Target, an IDEAL domain-containing protein from Bacillaceae: MENVKNHYKSLLLDYQEASRVFIETGRMSLLAYALERLEQFERKFIEAYSLEELLELQLELFPDGTLTTSEVI

Starting design, a 72-residue minibinder: MSPEARRVWEDARRTLRDAANGRASIEDLERARDAVARAIDANAGDPVVANHFRILLQSLEDLIRGLEKLNQ

Co-folded model of the target and the binder:
């Protein structure tokens, strides 16, 4: 579970970074790729566990309801 | 998650996917954003679901902002 949790966190943060790049530069290809990877992981997770468990994991990783790192200043 | 919340979720994710691939308008994203905002309120008693919809809302708002910037 810890490896799966870390993997999901990295995919969500990659998606957020791709969103930032899109906003800053107009480059959408990174966003499309990051979303595809994220959704592929989510589908596999839901098949192995459940949608409810995916959402619980998301709450654990980002309890503020935002995709930010506390380390970014 | 209720059947209605699931429909809102599926529609919003589809809209995000379409937008990320250049196939959705700002109007499409605004409709999804408004539906997700209502879903946050409708699911306030379920923190797991509400938190997910807040994250989804952020994603929709970011894409709207990005597309608005491209139109400048």
């Amino acid at each position: 579970m810890e490896n799966v949790k870390n993997h999901y966190k990295s995919l969500l943060l990659d998606y957020q970074e791709a969103s930032r790049v899109f906003i800053e530069t107009g480059r959408m290809s990174l966003l499309a790729y990051a979303l595809e990877r994220l959704e592929q992981f989510e589908r596999k997770f839901i098949e192995a566990y459940s949608l409810e468990e995916l959402l619980e994991l998301q709450l654990e990783l980002f309890p503020d309801g935002t995709l930010t790192t506390s380390e970014v200043i | 998650m209720s059947p209605e919340a699931r429909r809102v979720w599926e529609d919003a994710r589809r809209t995000l996917r379409d937008a990320a691939n250049g196939r959705a308008s700002i109007e499409d994203l605004e409709r999804a954003r408004d539906a997700v905002a209502r879903a946050i309120d409708a699911n306030a008693g379920d923190p797991v679901v509400a938190n997910h919809f807040r994250i989804l809302l952020q994603s929709l708002e970011d894409l709207i902002r990005g597309l608005e910037k491209l139109n400048q």

All structures and outcomes described here were predicted by computer, and none has been tested experimentally.

## Variant 1: R13H

R13, in the binder's first helix, formed salt bridges with target E39 and E42. Replacing it with histidine made predicted binding far weaker, and the starting design was retained. The variant could not be placed reliably on the target. Histidine is shorter than arginine and mostly uncharged, so it probably could not pair with the two glutamates.

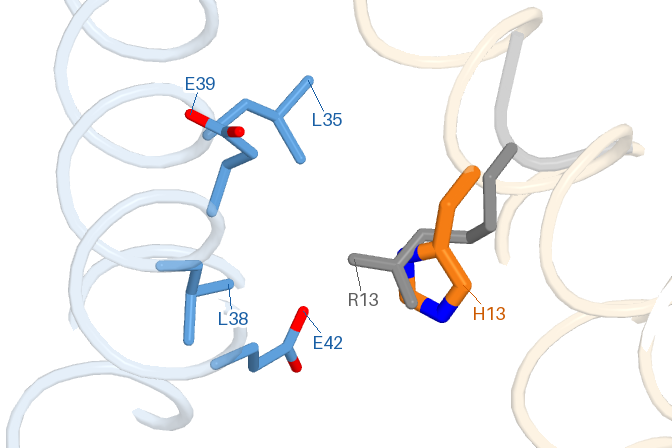
R13H near target L35, L38, E39 and E42, with the old side chain in gray, the new one in orange and target residues in blue. Throughout, dashed lines are the polar contacts of just the one model drawn; a bond that most other predictions lack is treated as absent in the text.

## Variant 2: V48P

Binder V48, early in the third helix, rested against target L55 and E56. With proline there, predicted binding was stronger, and this became the best design so far. P48 kept both contacts and added target L59, while binder R17 settled against target L35 and E39. Proline is often tolerated near the start of a helix, and its compact ring may suit this leucine-rich surface.

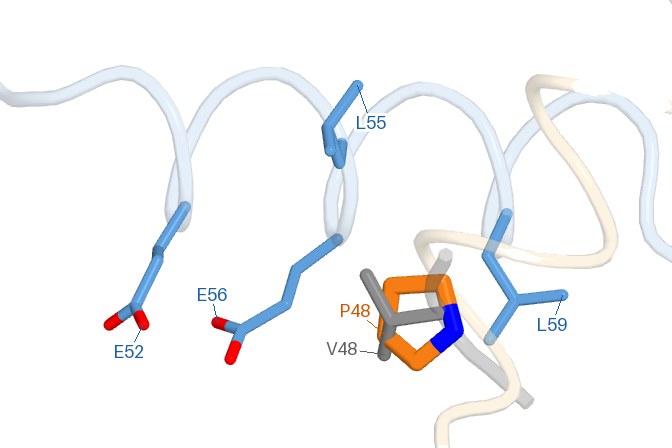
V48P beside target E52, L55, E56 and L59.

## Variant 3: L67I

Farther along the third helix, binder L67 touched target F22. Isoleucine left predicted binding essentially unchanged and was not adopted. It also met F22, suggesting that the aromatic ring accepts either shape of hydrophobic neighbor.

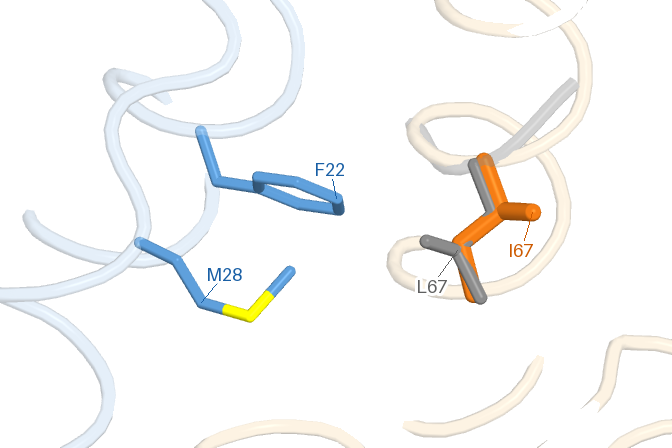
L67I with target F22 and M28.

## Variant 4: M1H and A19W

Binder M1, at the N-terminus, grazed target L51, E52 and L55, while A19 in the first helix only brushed target M28. Predicted binding was much weaker with the two mutations, and both were dropped. No dependable model of the complex emerged. Tryptophan may have been too bulky, or histidine too polar beside the leucines, but neither can be singled out.

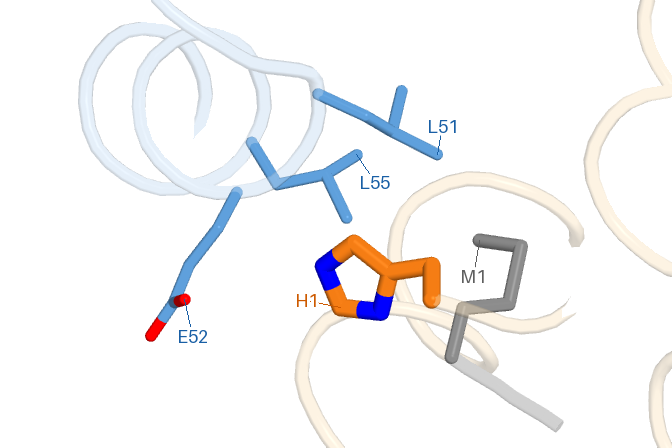
M1H near target L51, E52 and L55.

## Variant 5: P47R and H52F

In the binder's third helix, P47 made only glancing contact with target L59. Binder H52 lay against target L55 and Q58 and hydrogen-bonded to the latter. Together the mutations strengthened predicted binding, and both were carried forward.

R47 pressed against target L59 and hydrogen-bonded to the backbone of target P63. F52 kept histidine's neighbors without its hydrogen bond, and binder M1 gained contact with target L55. The arginine's reach, a more hydrophobic ring beside L55, or both could account for the gain.

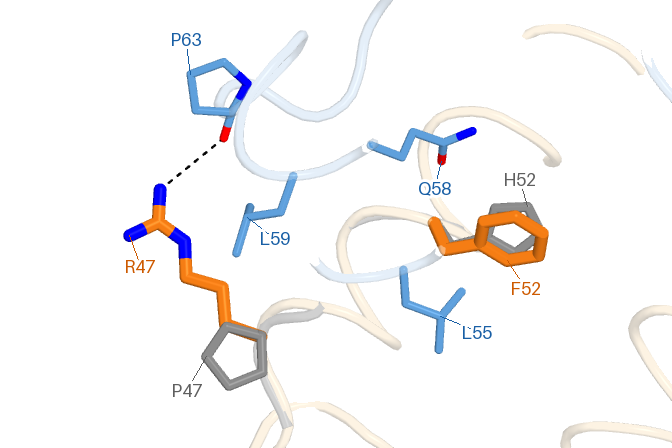
P47R and H52F with target L55, Q58, L59 and P63.

## Variant 6: I55F

Binder I55, midway along the third helix, nestled against target Q58 and the loop residues G65, T66 and L67. Phenylalanine gave weaker predicted binding and was set aside. Its ring still touched target Q58 but traded the loop for target L12, Y15 and Q16. Binder R54 and Q58 also lost loop contacts, including a hydrogen bond to the backbone of target L67. The larger side chain apparently did not fit the space that isoleucine had filled.

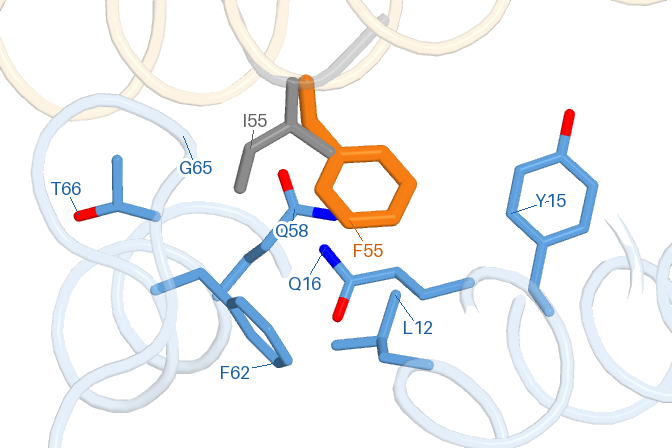
I55F among target L12, Y15, Q16, Q58, F62, G65 and T66.

## Variant 7: G66E

G66, in the binder's third helix, scarcely touched target F22 and I23. Predicted binding became far weaker with glutamate, so glycine stayed. E66 contacted target I23, but binder D62 lost its contact with that residue and binder K69 lost its hydrogen bond to the I23 backbone. A new contact between binder I55 and target F62 did not compensate. Glycine probably leaves room for the helix to approach closely, though the added charge may also have mattered.

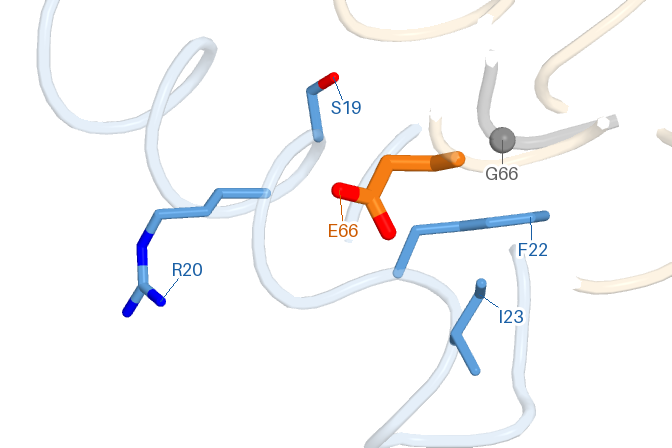
G66E beside target S19, R20, F22 and I23.

## Variant 8: D62Q and L63T

These neighbors in the binder's third helix touched different target residues: D62 met I23, and L63 met L31. The double mutation produced stronger predicted binding and became the best design so far.

Q62 reached target S19 as well as I23, and binder R65 also came against I23. T63 only skimmed target Y15, F22 and L31. A longer, neutral glutamine may lie more comfortably beside isoleucine than aspartate does, but the smaller threonine could also have helped the helix settle.

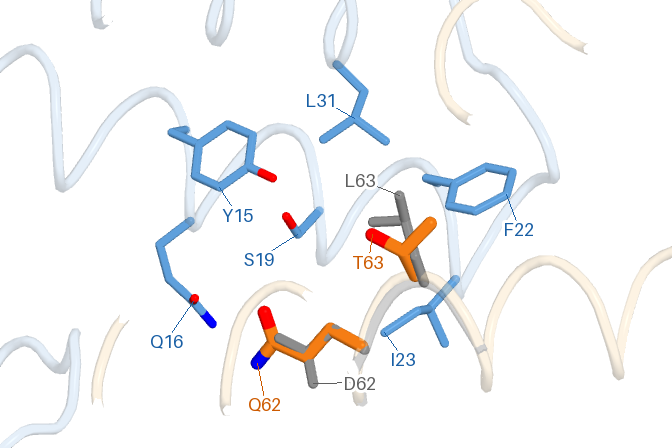
D62Q and L63T with target Y15, Q16, S19, F22, I23 and L31.

## Variant 9: A20K and N51S

Binder A20, in the first helix, sat against target L31 and A32. Binder N51, in the third, touched target L59 and hydrogen-bonded to the backbones of target F62 and G65. This pair weakened predicted binding and was discarded.

K20 added contacts with target M28 and L35, and binder S59 gained a hydrogen bond to target Y15. However, S51 made neither backbone bond, binder R17 left target L35, and binder Q58 left target T66. Serine was probably too short to hold the loop, although crowding by lysine may have contributed.

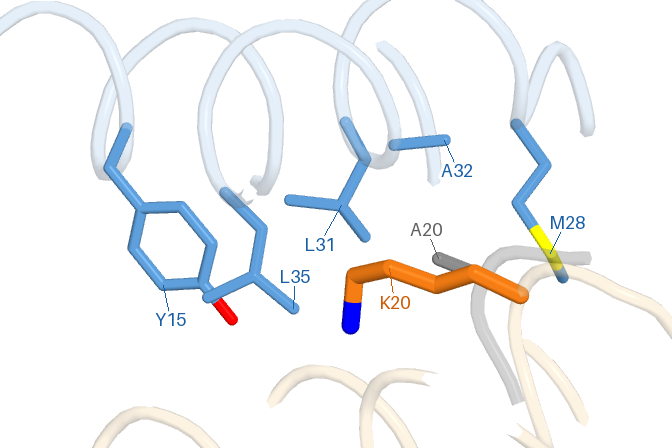
A20K among target Y15, M28, L31, A32 and L35.

## Variant 10: F52Q and L70P

Binder F52 lay against target L55 and Q58, while L70, late in the same helix, covered target F22 and G26. Predicted binding was far weaker, and neither mutation was kept. Q52 touched target L55 and hydrogen-bonded to target Q58, but P70 made no lasting contact. Binder M1 and R13 also lost packing contacts. Proline removed a hydrophobic partner for F22 and may have disturbed the helix; the polar glutamine could have added to the cost.

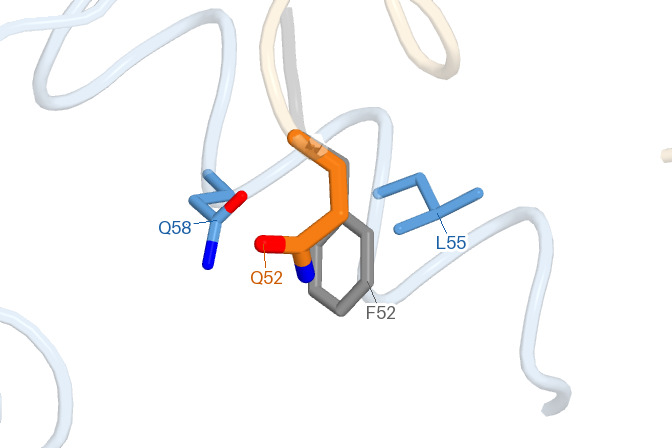
F52Q with target L55 and Q58.

## Variant 11: P48Y and G66K

Binder P48 contacted target L55, E56 and L59, and binder G66 lay just within reach of target F22 and I23. The mutations led to much weaker predicted binding and were rejected.

The local contacts did not explain this: Y48 kept the same partners, and K66 touched F22 and I23 and hydrogen-bonded to the I23 backbone. Elsewhere, binder S59 gained a hydrogen bond to target Y15, but binder R13 lost its salt bridge to target E39, R47 its contact with target L59, and Q58 its hydrogen bond to target Q16. Extra bulk at either site may have shifted the whole binder.

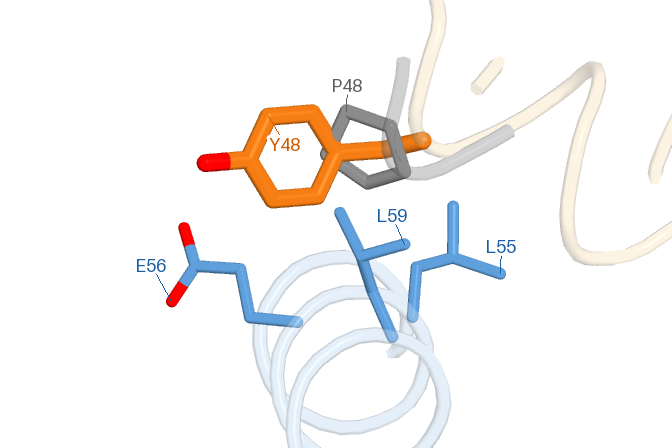
P48Y beside target L55, E56 and L59.

## Variant 12: K69R

Near the end of the third helix, binder K69 donated a hydrogen bond to the backbone of target I23. Arginine made little difference to predicted binding, so lysine remained. R69 preserved the bond and added packing against I23, suggesting that either long, basic side chain can serve here.

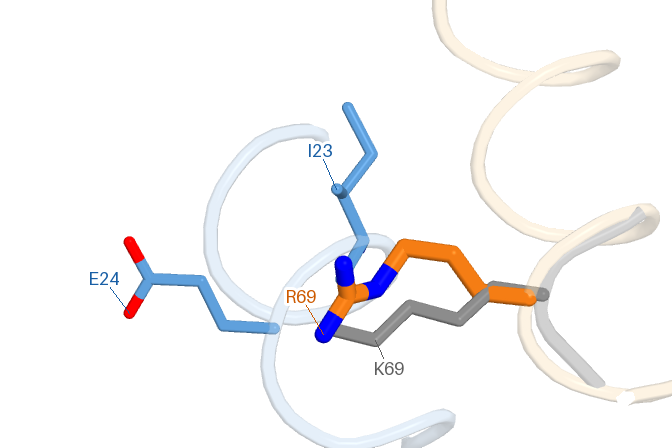
K69R near target I23 and E24.

## Variant 13: R65Y and L67V

In the binder's third helix, R65 leaned on target I23 and L67 on target F22. Predicted binding stayed about level with the best design so far, which was retained. Y65 and V67 each kept the same partner, although binder Q62 lost contact with target S19. Both positions seem tolerant, unless opposing effects canceled.

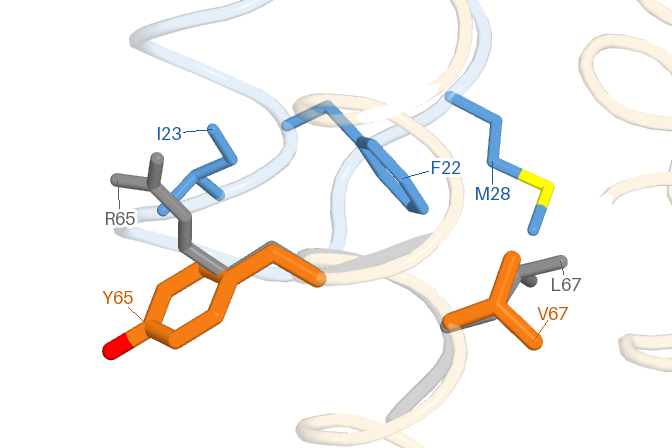
R65Y and L67V with target F22, I23 and M28.

## Variant 14: R6M and K69R

Binder R6, in the first helix, by now only brushed target L51, while binder K69 still bonded to the backbone of target I23. There was no appreciable change in predicted binding, and neither mutation was adopted. M6 settled against L51, and R69 kept the backbone bond while touching target E24. Since K69R alone had been neutral, the methionine contact probably added little.

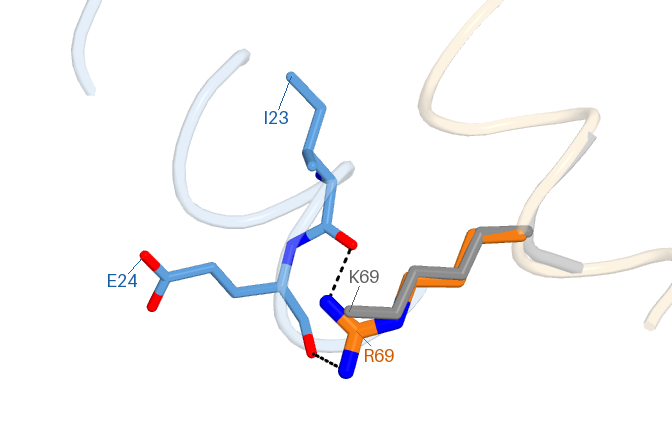
K69R alongside target I23 and E24.

## Variant 15: G22M and F52M

G22, in the loop after the binder's first helix, grazed target M28, and binder F52 rested on target L55 and Q58. Predicted binding was similar with the two methionines, which were not carried forward. M22 contacted M28, and M52 kept both of phenylalanine's partners, but binder M1, R13 and R17 each lost a packing contact. Position 52 may need hydrophobic character more than an aromatic ring, although M22 could have masked a loss.

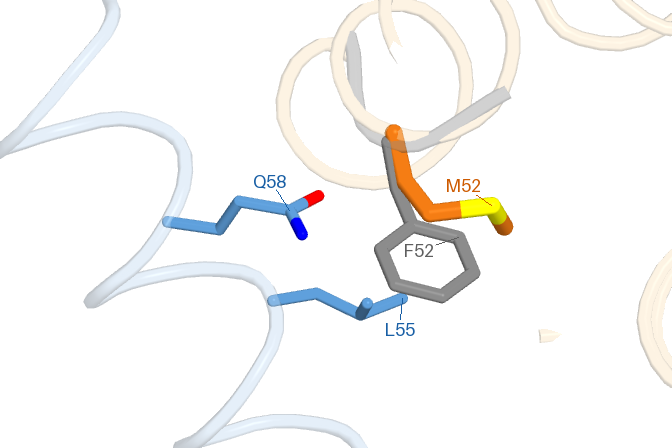
F52M beside target L55 and Q58.

## Variant 16: M1F and W9T

Binder M1 lay against target L51 and L55, and W9 in the binder's first helix also touched L51. Predicted binding came out weaker, so both residues stayed. F1 kept methionine's contacts, but T9 had no stable partner on the target, and binder F52 lost contact with target Q58. Removing tryptophan's broad surface is a plausible cause, though that mutation was not tested alone.

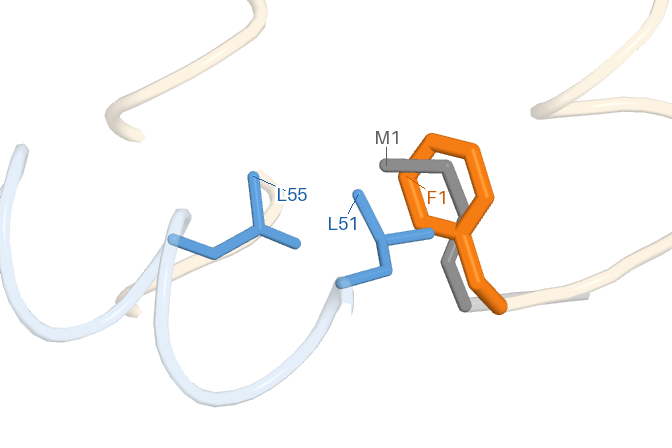
M1F with target L51 and L55.

## Variant 17: I55H and G66L

Binder I55 fitted against target Q58, G65 and L67, while binder G66 lightly touched target F22 and I23. The pair made predicted binding far weaker and was dropped. The modelled complex was too uncertain to assign contacts. Each position had already proved sensitive to a single mutation, so a polar ring at 55, bulk at 66, or both may have spoiled the fit.

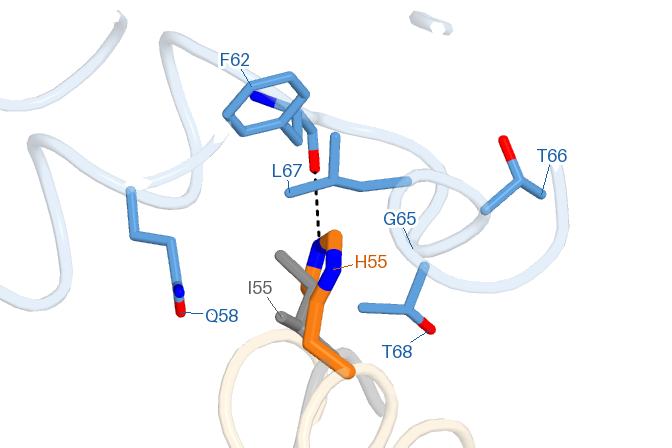
I55H near target Q58, F62, G65, T66, L67 and T68.

## The best design and what the target favors

The best design overall: MSPEARRVWEDARRTLRDAANGRASIEDLERARDAVARAIDANAGDRPVANFFRILLQSLEQTIRGLEKLNQ

It carried P47R, V48P, H52F, D62Q and L63T, and its predicted binding was far stronger than that of the starting design, with a confidently modelled interface.

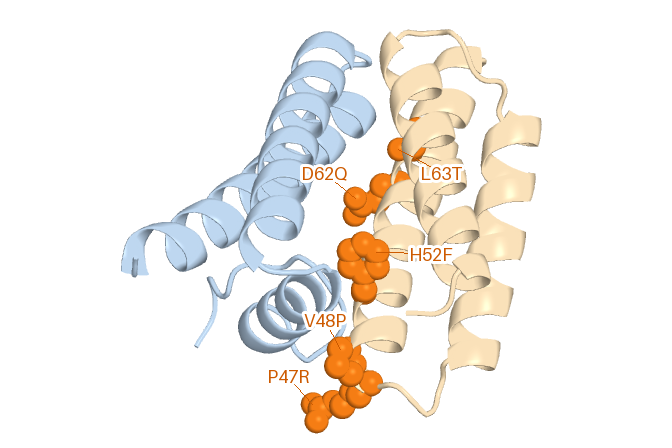
The final complex, with the target in pale blue, the binder in pale orange and side chains that differ from the start as orange spheres.

In the binder's first helix, the predictions favor long, positive side chains facing the target's acidic patch: R13 paired with target E39 and E42, and R17 with E39. They also appear to favor a large hydrophobic residue at 9, against target L51, and possibly a small one at 20, against target L31 and A32.

The third helix supplied most of the interface. Facing target L55 and L59, the predictions favor proline at 48, and arginine at 47 together with a hydrophobic residue at 52. For the target loop from F62 to L67, they favor isoleucine at 55, flanked by the amides of binder N51 and Q58, which hydrogen-bonded to the loop's backbone. Around target F22 and I23, they favor binder Q62 with T63, glycine at 66, an aliphatic residue at 67, lysine or arginine at 69, and leucine at 70.

The clearest things to avoid in the binder are histidine at 13, phenylalanine at 55 and glutamate at 66. Paired mutations also argue, less directly, against other side chains at 66, shortening 9 or 51, tyrosine at 48, glutamine at 52, histidine at 55 and proline at 70. New contacts alone did not ensure stronger predicted binding, and the predictions favor mutations that leave the salt bridges and backbone hydrogen bonds intact.